The target is the bacterial small ribosomal subunit protein uS17.

Target sequence: MAETTNTPETSHRKELIGLVVSTKMQKTIVVQVERQKSHAMYGRVISRRKRFYAHDEEQTAHIGDYVRIEETRPLSKLKRWKLAEVLRRSALAPEVQEAAS

Starting binder sequence: SPEADEEFLEAALDLAMFLFMNYPEEEAAREFISAVRRAKAVRDLRRVVRDFVRKYPDVKLSEEEIRELLRLGIRYYRAWKRRQ

Modelled complex:
Amino acid sequence: MAETTNTPETSHRKELIGLVVSTKMQKTIVVQVERQKSHAMYGRVISRRKRFYAHDEEQTAHIGDYVRIEETRPLSKLKRWKLAEVLRRSALAPEVQEAAS
Amino acid sequence: SPEADEEFLEAALDLAMFLFMNYPEEEAAREFISAVRRAKAVRDLRRVVRDFVRKYPDVKLSEEEIRELLRLGIRYYRAWKRRQ
Repeated sequence: MAETTNTPETSHRKELIGLVVSTKMQKTIVVQVERQKSHAMYGRVISRRKRFYAHDEEQTAHIGDYVRIEETRPLSKLKRWKLAEVLRRSALAPEVQEAAS
Repeated sequence: SPEADEEFLEAALDLAMFLFMNYPEEEAAREFISAVRRAKAVRDLRRVVRDFVRKYPDVKLSEEEIRELLRLGIRYYRAWKRRQ
């Protein structure tokens, strides 16, 4: 008798912390995540920044906020993340929102 | 102007990222930004950075990181002043 599983097991969801750099899309935030700060004393300092699209159903995150996003089942072809928590608001948030509007 | 707004946005977000990566307390970031805004000229920003770094000695920035903070501070200051 073979065991059956009706739902794929999802055991690990990745989380990223970054800065909201755009909220121009409805219920979608663009989050910039920095992979490394500084590397080696003999090498060039290389900062790798990557942008992720995350779902923000209640539109609670604003440009200039630091957020945690978590991996989710794809909501669309390009959107595989959702807003998990707004960690804190940057002191620059009001001005960056004005500049972006 | 749209170009001034985009320059400001880029400068402010780059500074915000640096402060977040190195200074976990929001009060430190607010203090730095306030001190930069109070500067009378770009030349005063070297002192602003030195005073700020000294005030938070538990944050160990390298010389390169201190220069980067100064660069980011100057860029932010110039962009912010143009929008005033």

All structures and binding effects described here were predicted by computation, and none should be taken as an experimental result.

The first mutant carried F20D, and its modelled interaction was much weaker than that of the starting design, which remained the template (the best design so far). In the binder's first helix, F20 had rested against target I17, Y66 and R88. The mutant could not be placed reliably on the target. Aspartate might seem a good partner for R88, but it probably could not replace the ring's broad nonpolar surface.

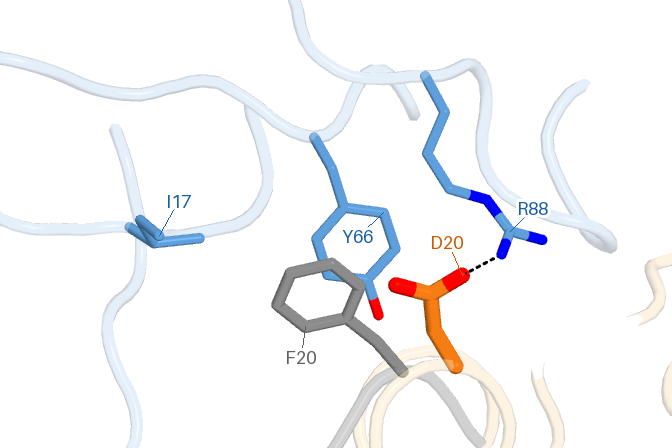
F20D beside target I17, Y66 and R88, with the old side chain gray, the new one orange and target residues blue. These views use one predicted model apiece and draw its polar contacts as dashes; the text counts only contacts that most of the models share.

Combining F8Y and A12K also weakened the modelled interaction sharply. Binder F8 had lain against target E95 and A99, while A12 only grazed target L92 and V96. No dependable binding arrangement emerged. A long, charged lysine may have crowded this nonpolar spot, but its effect could not be separated from that of the tyrosine.

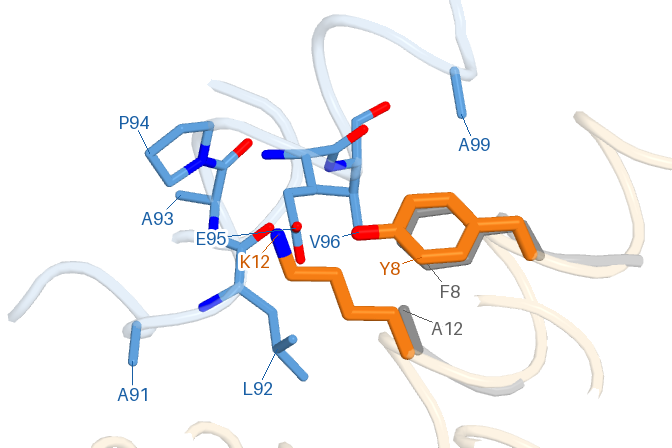
F8Y and A12K, laid onto the earlier design's pose, near target L92, E95, V96 and A99.

With R30T, the predicted interaction became far weaker. R30, in the binder's second helix, had touched target A91, and the mutant's position was uncertain. Threonine is shorter and less suited to helices, although the lost contact alone hardly explained so large an effect.

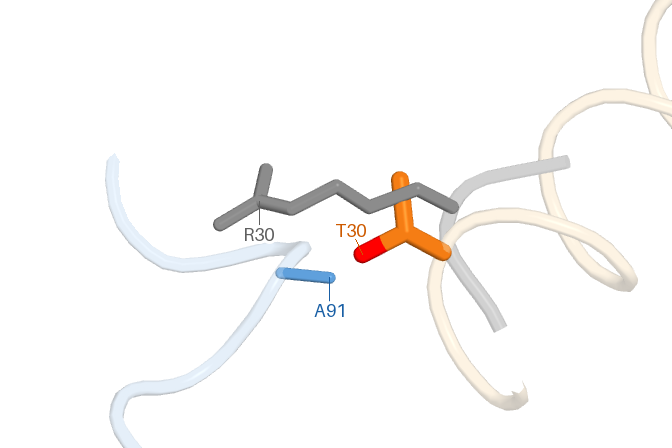
R30T near target A91.

F8W likewise caused a large loss of modelled binding. The phenylalanine had fitted against E95 and A99 on a target helix, whereas the tryptophan mutant found no reliable placement. Keeping an aromatic ring was not enough, perhaps because there was little room for a larger one.

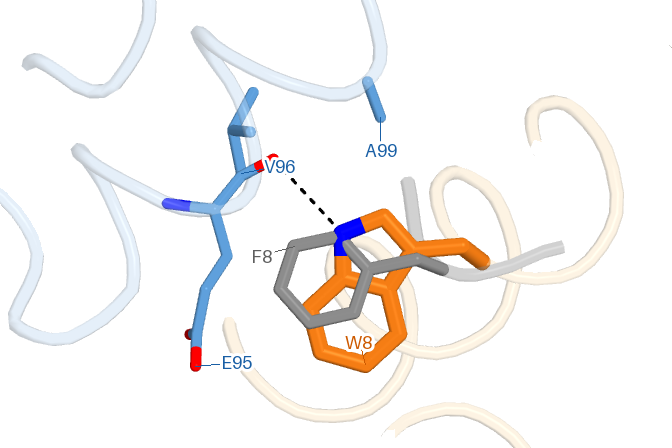
F8W beside target E95, V96 and A99.

The pair L9K and F20W made the modelled interaction much weaker. Binder L9 had nestled among target I63, V96 and A100, and F20 against target I17, Y66 and R88. The mutant's docking was uncertain. Either a charge among nonpolar neighbours or the bulkier ring could have been responsible.

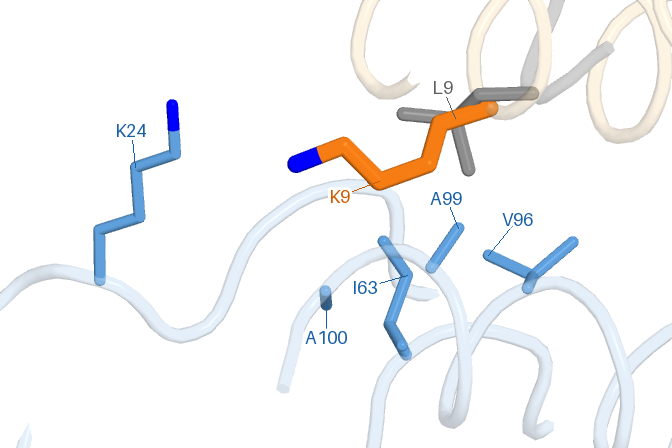
L9K near target I63, V96, A99 and A100.

Predicted binding weakened with D5G. Both residues only brushed target A99, but elsewhere binder E65 lost its salt bridge to target K37, and binder W80 its hydrogen bond to target E95. Glycine makes helices more flexible, so the effect may have spread through a loosening of the first helix.

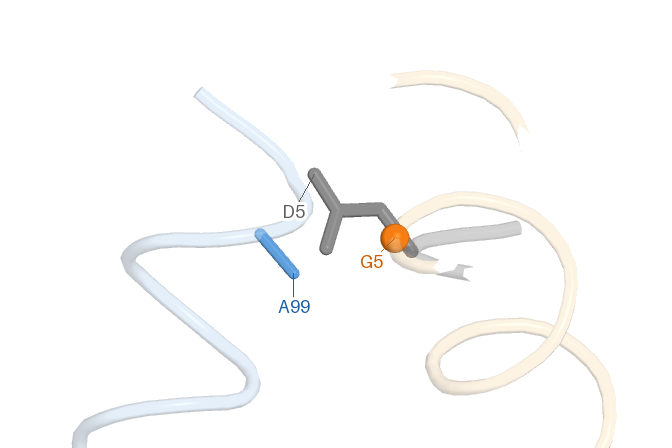
D5G near target A99.

A mutant with M17N and F20W had a weaker modelled interaction than the template. Binder position 17 exchanged nonpolar contact with target L19 for a hydrogen bond to target E34, while W20 kept the phenylalanine's partners. Binder L15, E65 and W80 lost their contacts with target L92, K37 and E95, respectively. The new hydrogen bond apparently did not make up for the losses, which could not be assigned to either substitution alone.

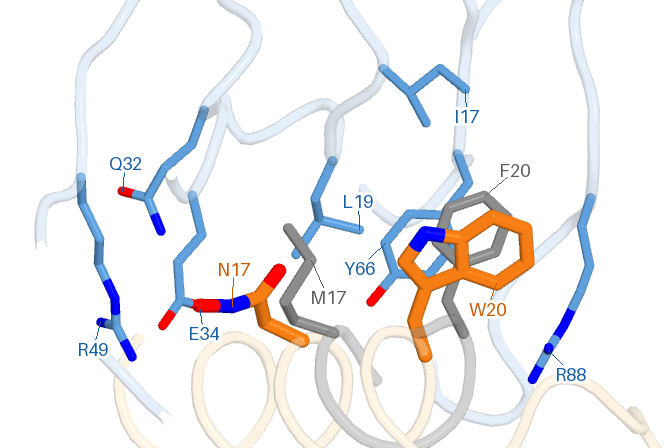
M17N and F20W among target I17, L19, E34, Y66 and R88.

L9F left the modelled interaction far weaker. The leucine's fit among target I63, V96 and A100 gave way to an uncertain placement of the binder. Since phenylalanine is also hydrophobic, this suggested that the site selected for size and shape as well as polarity.

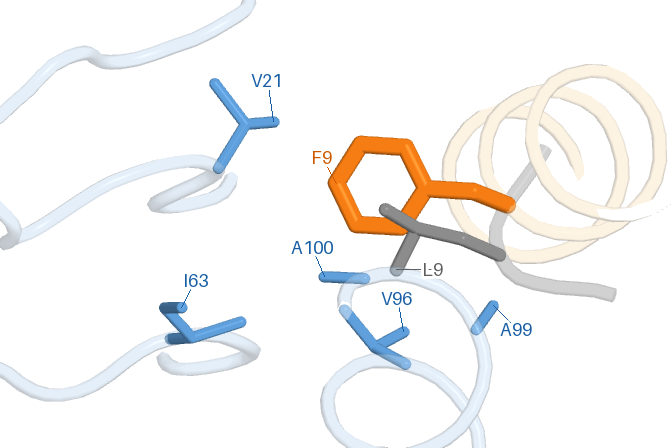
L9F among target I63, V96 and A100.

Next came F20K, with a steep fall in predicted binding. The ring that had covered target I17, Y66 and R88 was gone, and no credible complex was obtained. Lysine might have been repelled by R88, but aspartate had fared badly too, making loss of the ring the simpler explanation.

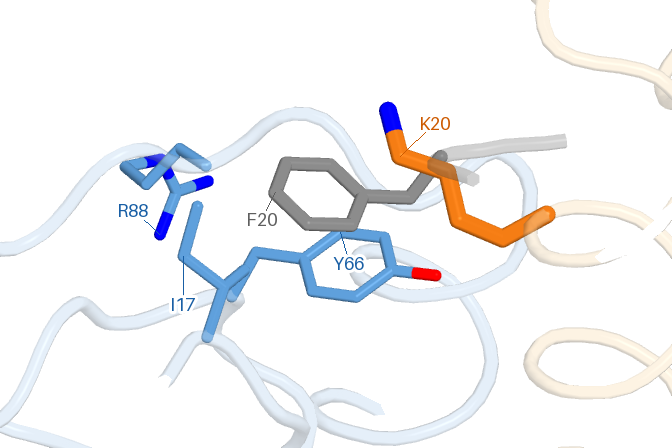
F20K beside target I17, Y66 and R88.

The substitution N22Q strengthened the modelled interaction, and this mutant became the template. Binder N22 had hydrogen-bonded to target K37, whereas Q22 only skimmed target Q36. Along the first helix, binder D5, F8 and A16 gained contact with target A99, V96 and L92, respectively, while L9 and L13 left V96 and L15 left L92. The local contacts did not explain the gain, which may have come from a small resettling of the helix.

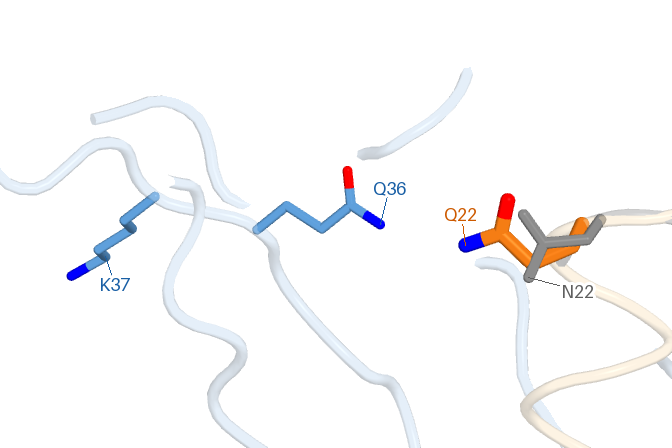
N22Q near target Q36 and K37.

On this template, F20Y greatly weakened the modelled interaction. Tyrosine kept the phenylalanine's partners, now target L19, Y66, R88 and A91, and added a hydrogen bond to the A91 backbone. A backbone hydrogen bond to target R88 shifted from binder P24 to E25. These contacts did not account for the loss, though partly burying a hydroxyl can cost more than its hydrogen bond returns.

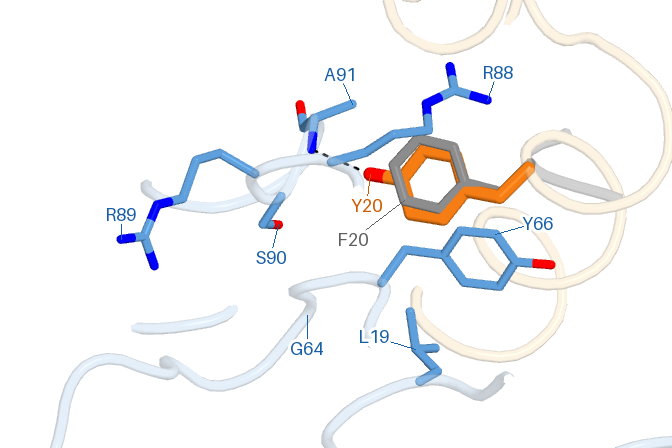
F20Y among target L19, Y66, R88 and A91.

Modelled binding was also much weaker with F20Q. Where phenylalanine had sat among target L19, Y66, R88 and A91, glutamine yielded no trustworthy arrangement. A neutral polar side chain thus did not rescue what the charged ones had lost, pointing again to a need for a nonpolar ring.

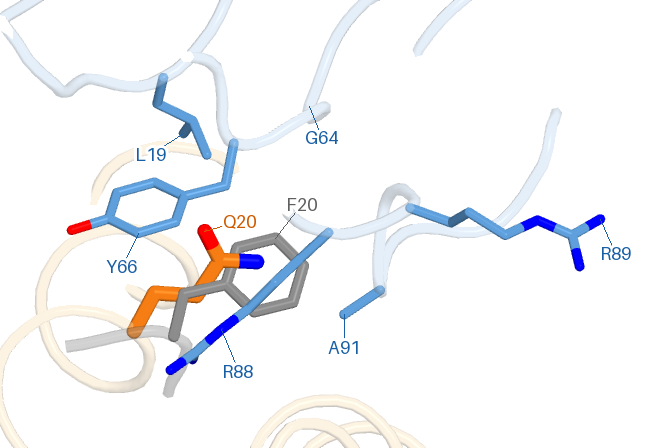
F20Q among target L19, Y66, R88 and A91.

Introducing M17W weakened the predicted interaction. Methionine had touched target L19, E34 and Y66, and tryptophan kept the latter two but traded L19 for target I17 and G18. Binder L9 and L13 regained target V96, and L9 reached target A99, but binder A12 and A16 lost target L92, and D5 lost A99. The large ring seemed to have shifted the helix.

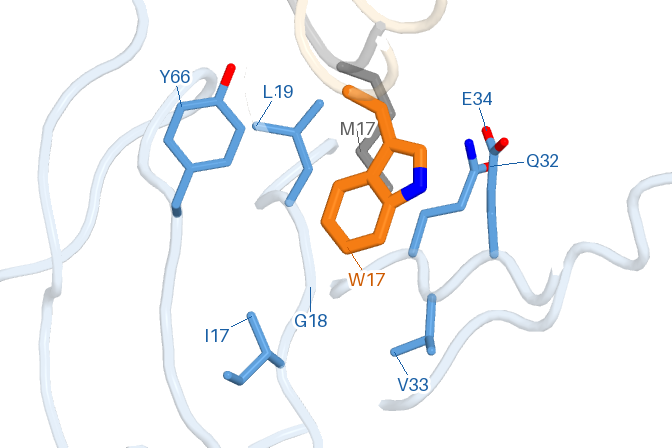
M17W near target I17, G18, L19, E34 and Y66.

With M17F, the modelled interaction fell much further below the template's. The methionine's contacts with target L19, E34 and Y66 gave way to an unresolved placement. A flexible, nonpolar chain probably suited this strand surface better than a rigid ring, although it was unclear why phenylalanine fared worse than tryptophan.

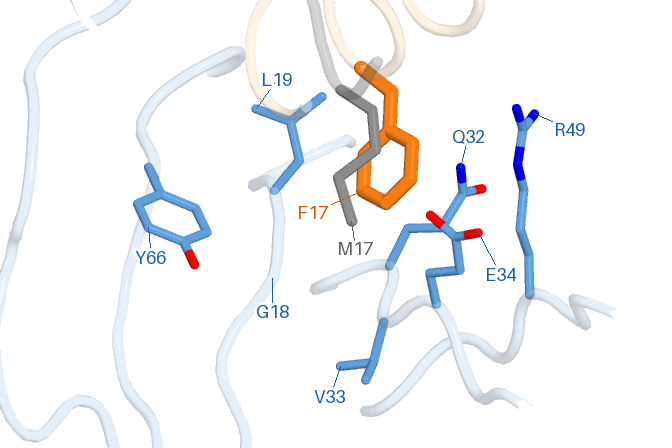
M17F near target L19, E34 and Y66.

A16Q made the modelled interaction stronger and was carried forward. Alanine had touched only target L92. Glutamine lay along the target loop of S90, A91 and L92, hydrogen-bonding to S90 and to the backbones of target G64, A91 and L92. Binder F20 and E25 also gained backbone hydrogen bonds to target R88 as P24 lost its own, and binder I33 moved from A91 to L92. An amide can both donate and accept hydrogen bonds, which probably let it satisfy backbone groups that alanine's side chain could not.

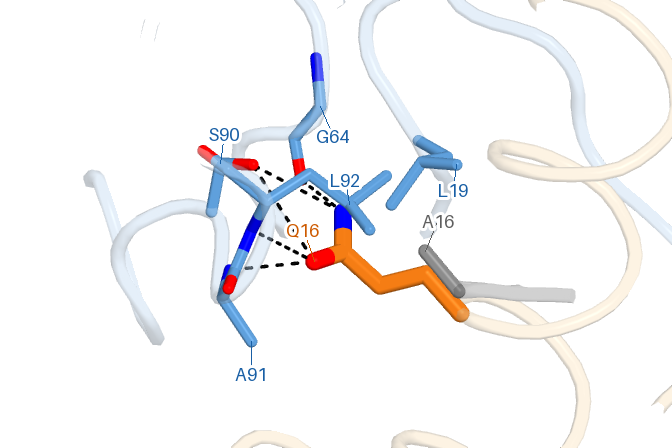
A16Q among target G64, S90, A91 and L92.

F8L left the modelled interaction essentially unchanged, and the template was kept. Leucine touched target V96 instead of E95 and A99, and binder A12 also met V96. An aromatic ring therefore seemed dispensable here, provided the replacement was nonpolar and no bulkier.

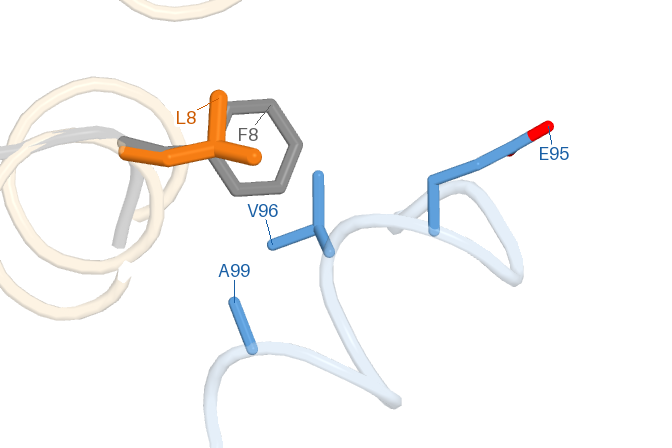
F8L beside target E95, V96 and A99.

Together, P57S and W80R gave a stronger modelled interaction and a new template. Binder position 57, in a loop, had no lasting target contact before or after. W80, in the fourth helix, no longer had one either, but R80 formed a salt bridge with target E95, and binder I33 regained target A91. The charge pair was a plausible cause, though a contribution from the serine could not be excluded.

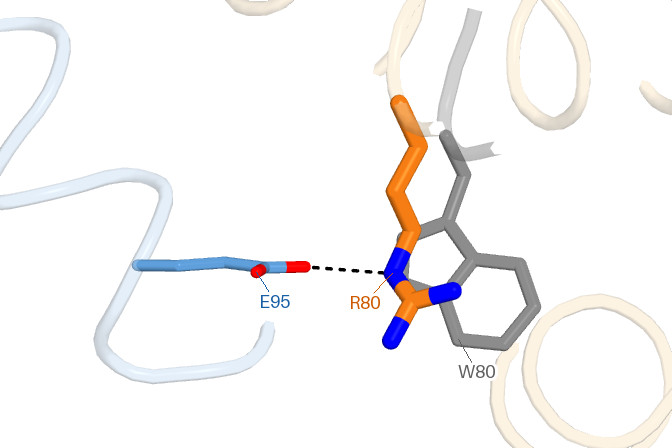
W80R near target E95.

Predicted binding was weaker after L13M. Methionine kept the leucine's contacts with target L19 and I63, but exchanged target V21 for G64 and L92. Binder L9 slid from target I63 toward V96 and A99, while binder Q16 lost its close fit against target A91 and binder M21 left target E34. Branched leucine probably filled this hydrophobic patch with less disturbance to its neighbours.

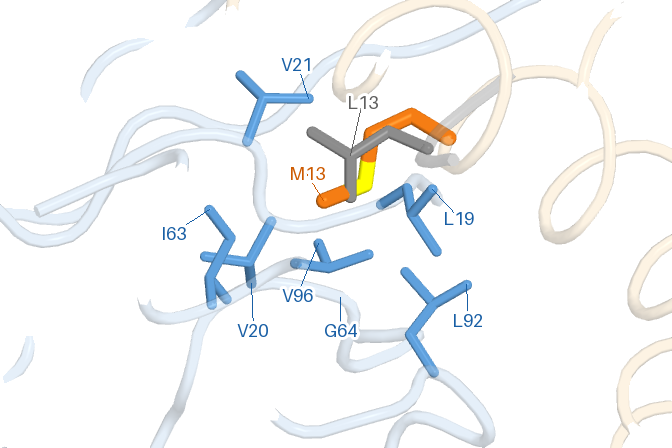
L13M among target L19, V21, I63, G64 and L92.

R83N made no appreciable difference to the modelled interaction and was not retained. Near the binder's C terminus, R83 had leaned on target A99, whereas asparagine made no persistent contact. Binder A12 gained contact with target V96. The arginine's peripheral contact appeared to matter little.

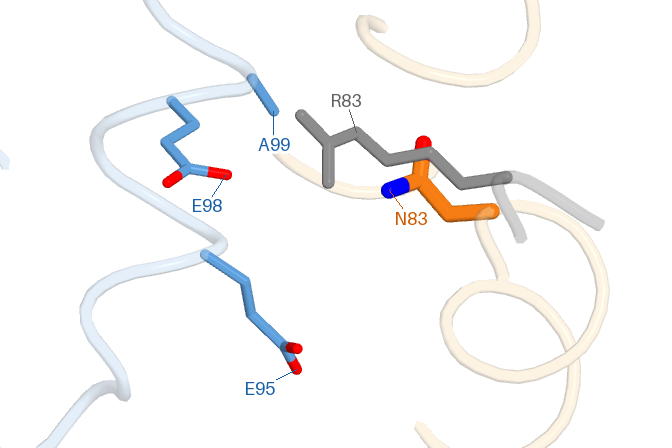
R83N near target E95, E98 and A99.

The best design overall carried A16Q, N22Q, P57S and W80R. Its interface was predicted with confidence, and its modelled interaction was far stronger than that of the starting design.

Final binder sequence: SPEADEEFLEAALDLQMFLFMQYPEEEAAREFISAVRRAKAVRDLRRVVRDFVRKYSDVKLSEEEIRELLRLGIRYYRARKRRQ

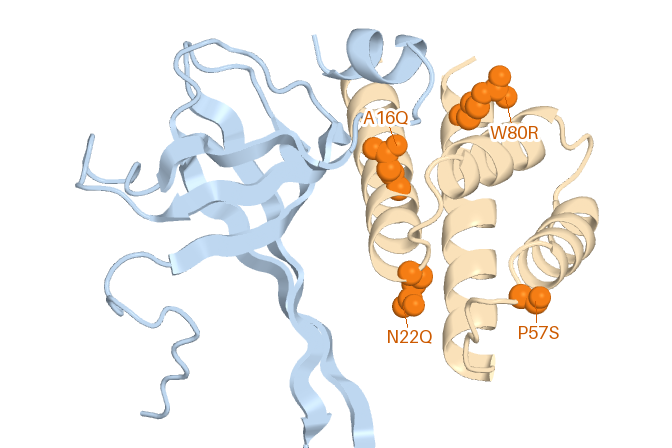
The whole final complex, with the target pale blue, the binder pale orange and the side chains that differ from the start as orange spheres.

For this target, the predictions favored a first helix with closely fitting nonpolar side chains: F20 against target L19, Y66 and R88, flexible M17 over L19, E34 and Y66, L13 against L19, V21 and I63, and L9 against I63 and A100. Binder position 8, facing the target helix around V96, accepted phenylalanine or leucine.

Among polar residues, the predictions favored binder Q16, which reached the backbone of target G64 and the S90 to L92 loop, and Q22, for less clear reasons. Binder R80, tested only with S57, joined R37 in pairing with target E95. The salt bridge from binder D14 to target R49 and backbone hydrogen bonds to target R88 were also present in the best design, while binder position 83 seemed tolerant.

The predictions argued against replacing binder F20, even with tyrosine, and against rings at 9 or 17, tryptophan at 8, methionine at 13, glycine at 5 and threonine at 30. Lysines at 9 and 12 were suspect, though tested only in pairs. Added hydrogen bonds appeared most useful where they left the nonpolar core of the interface intact.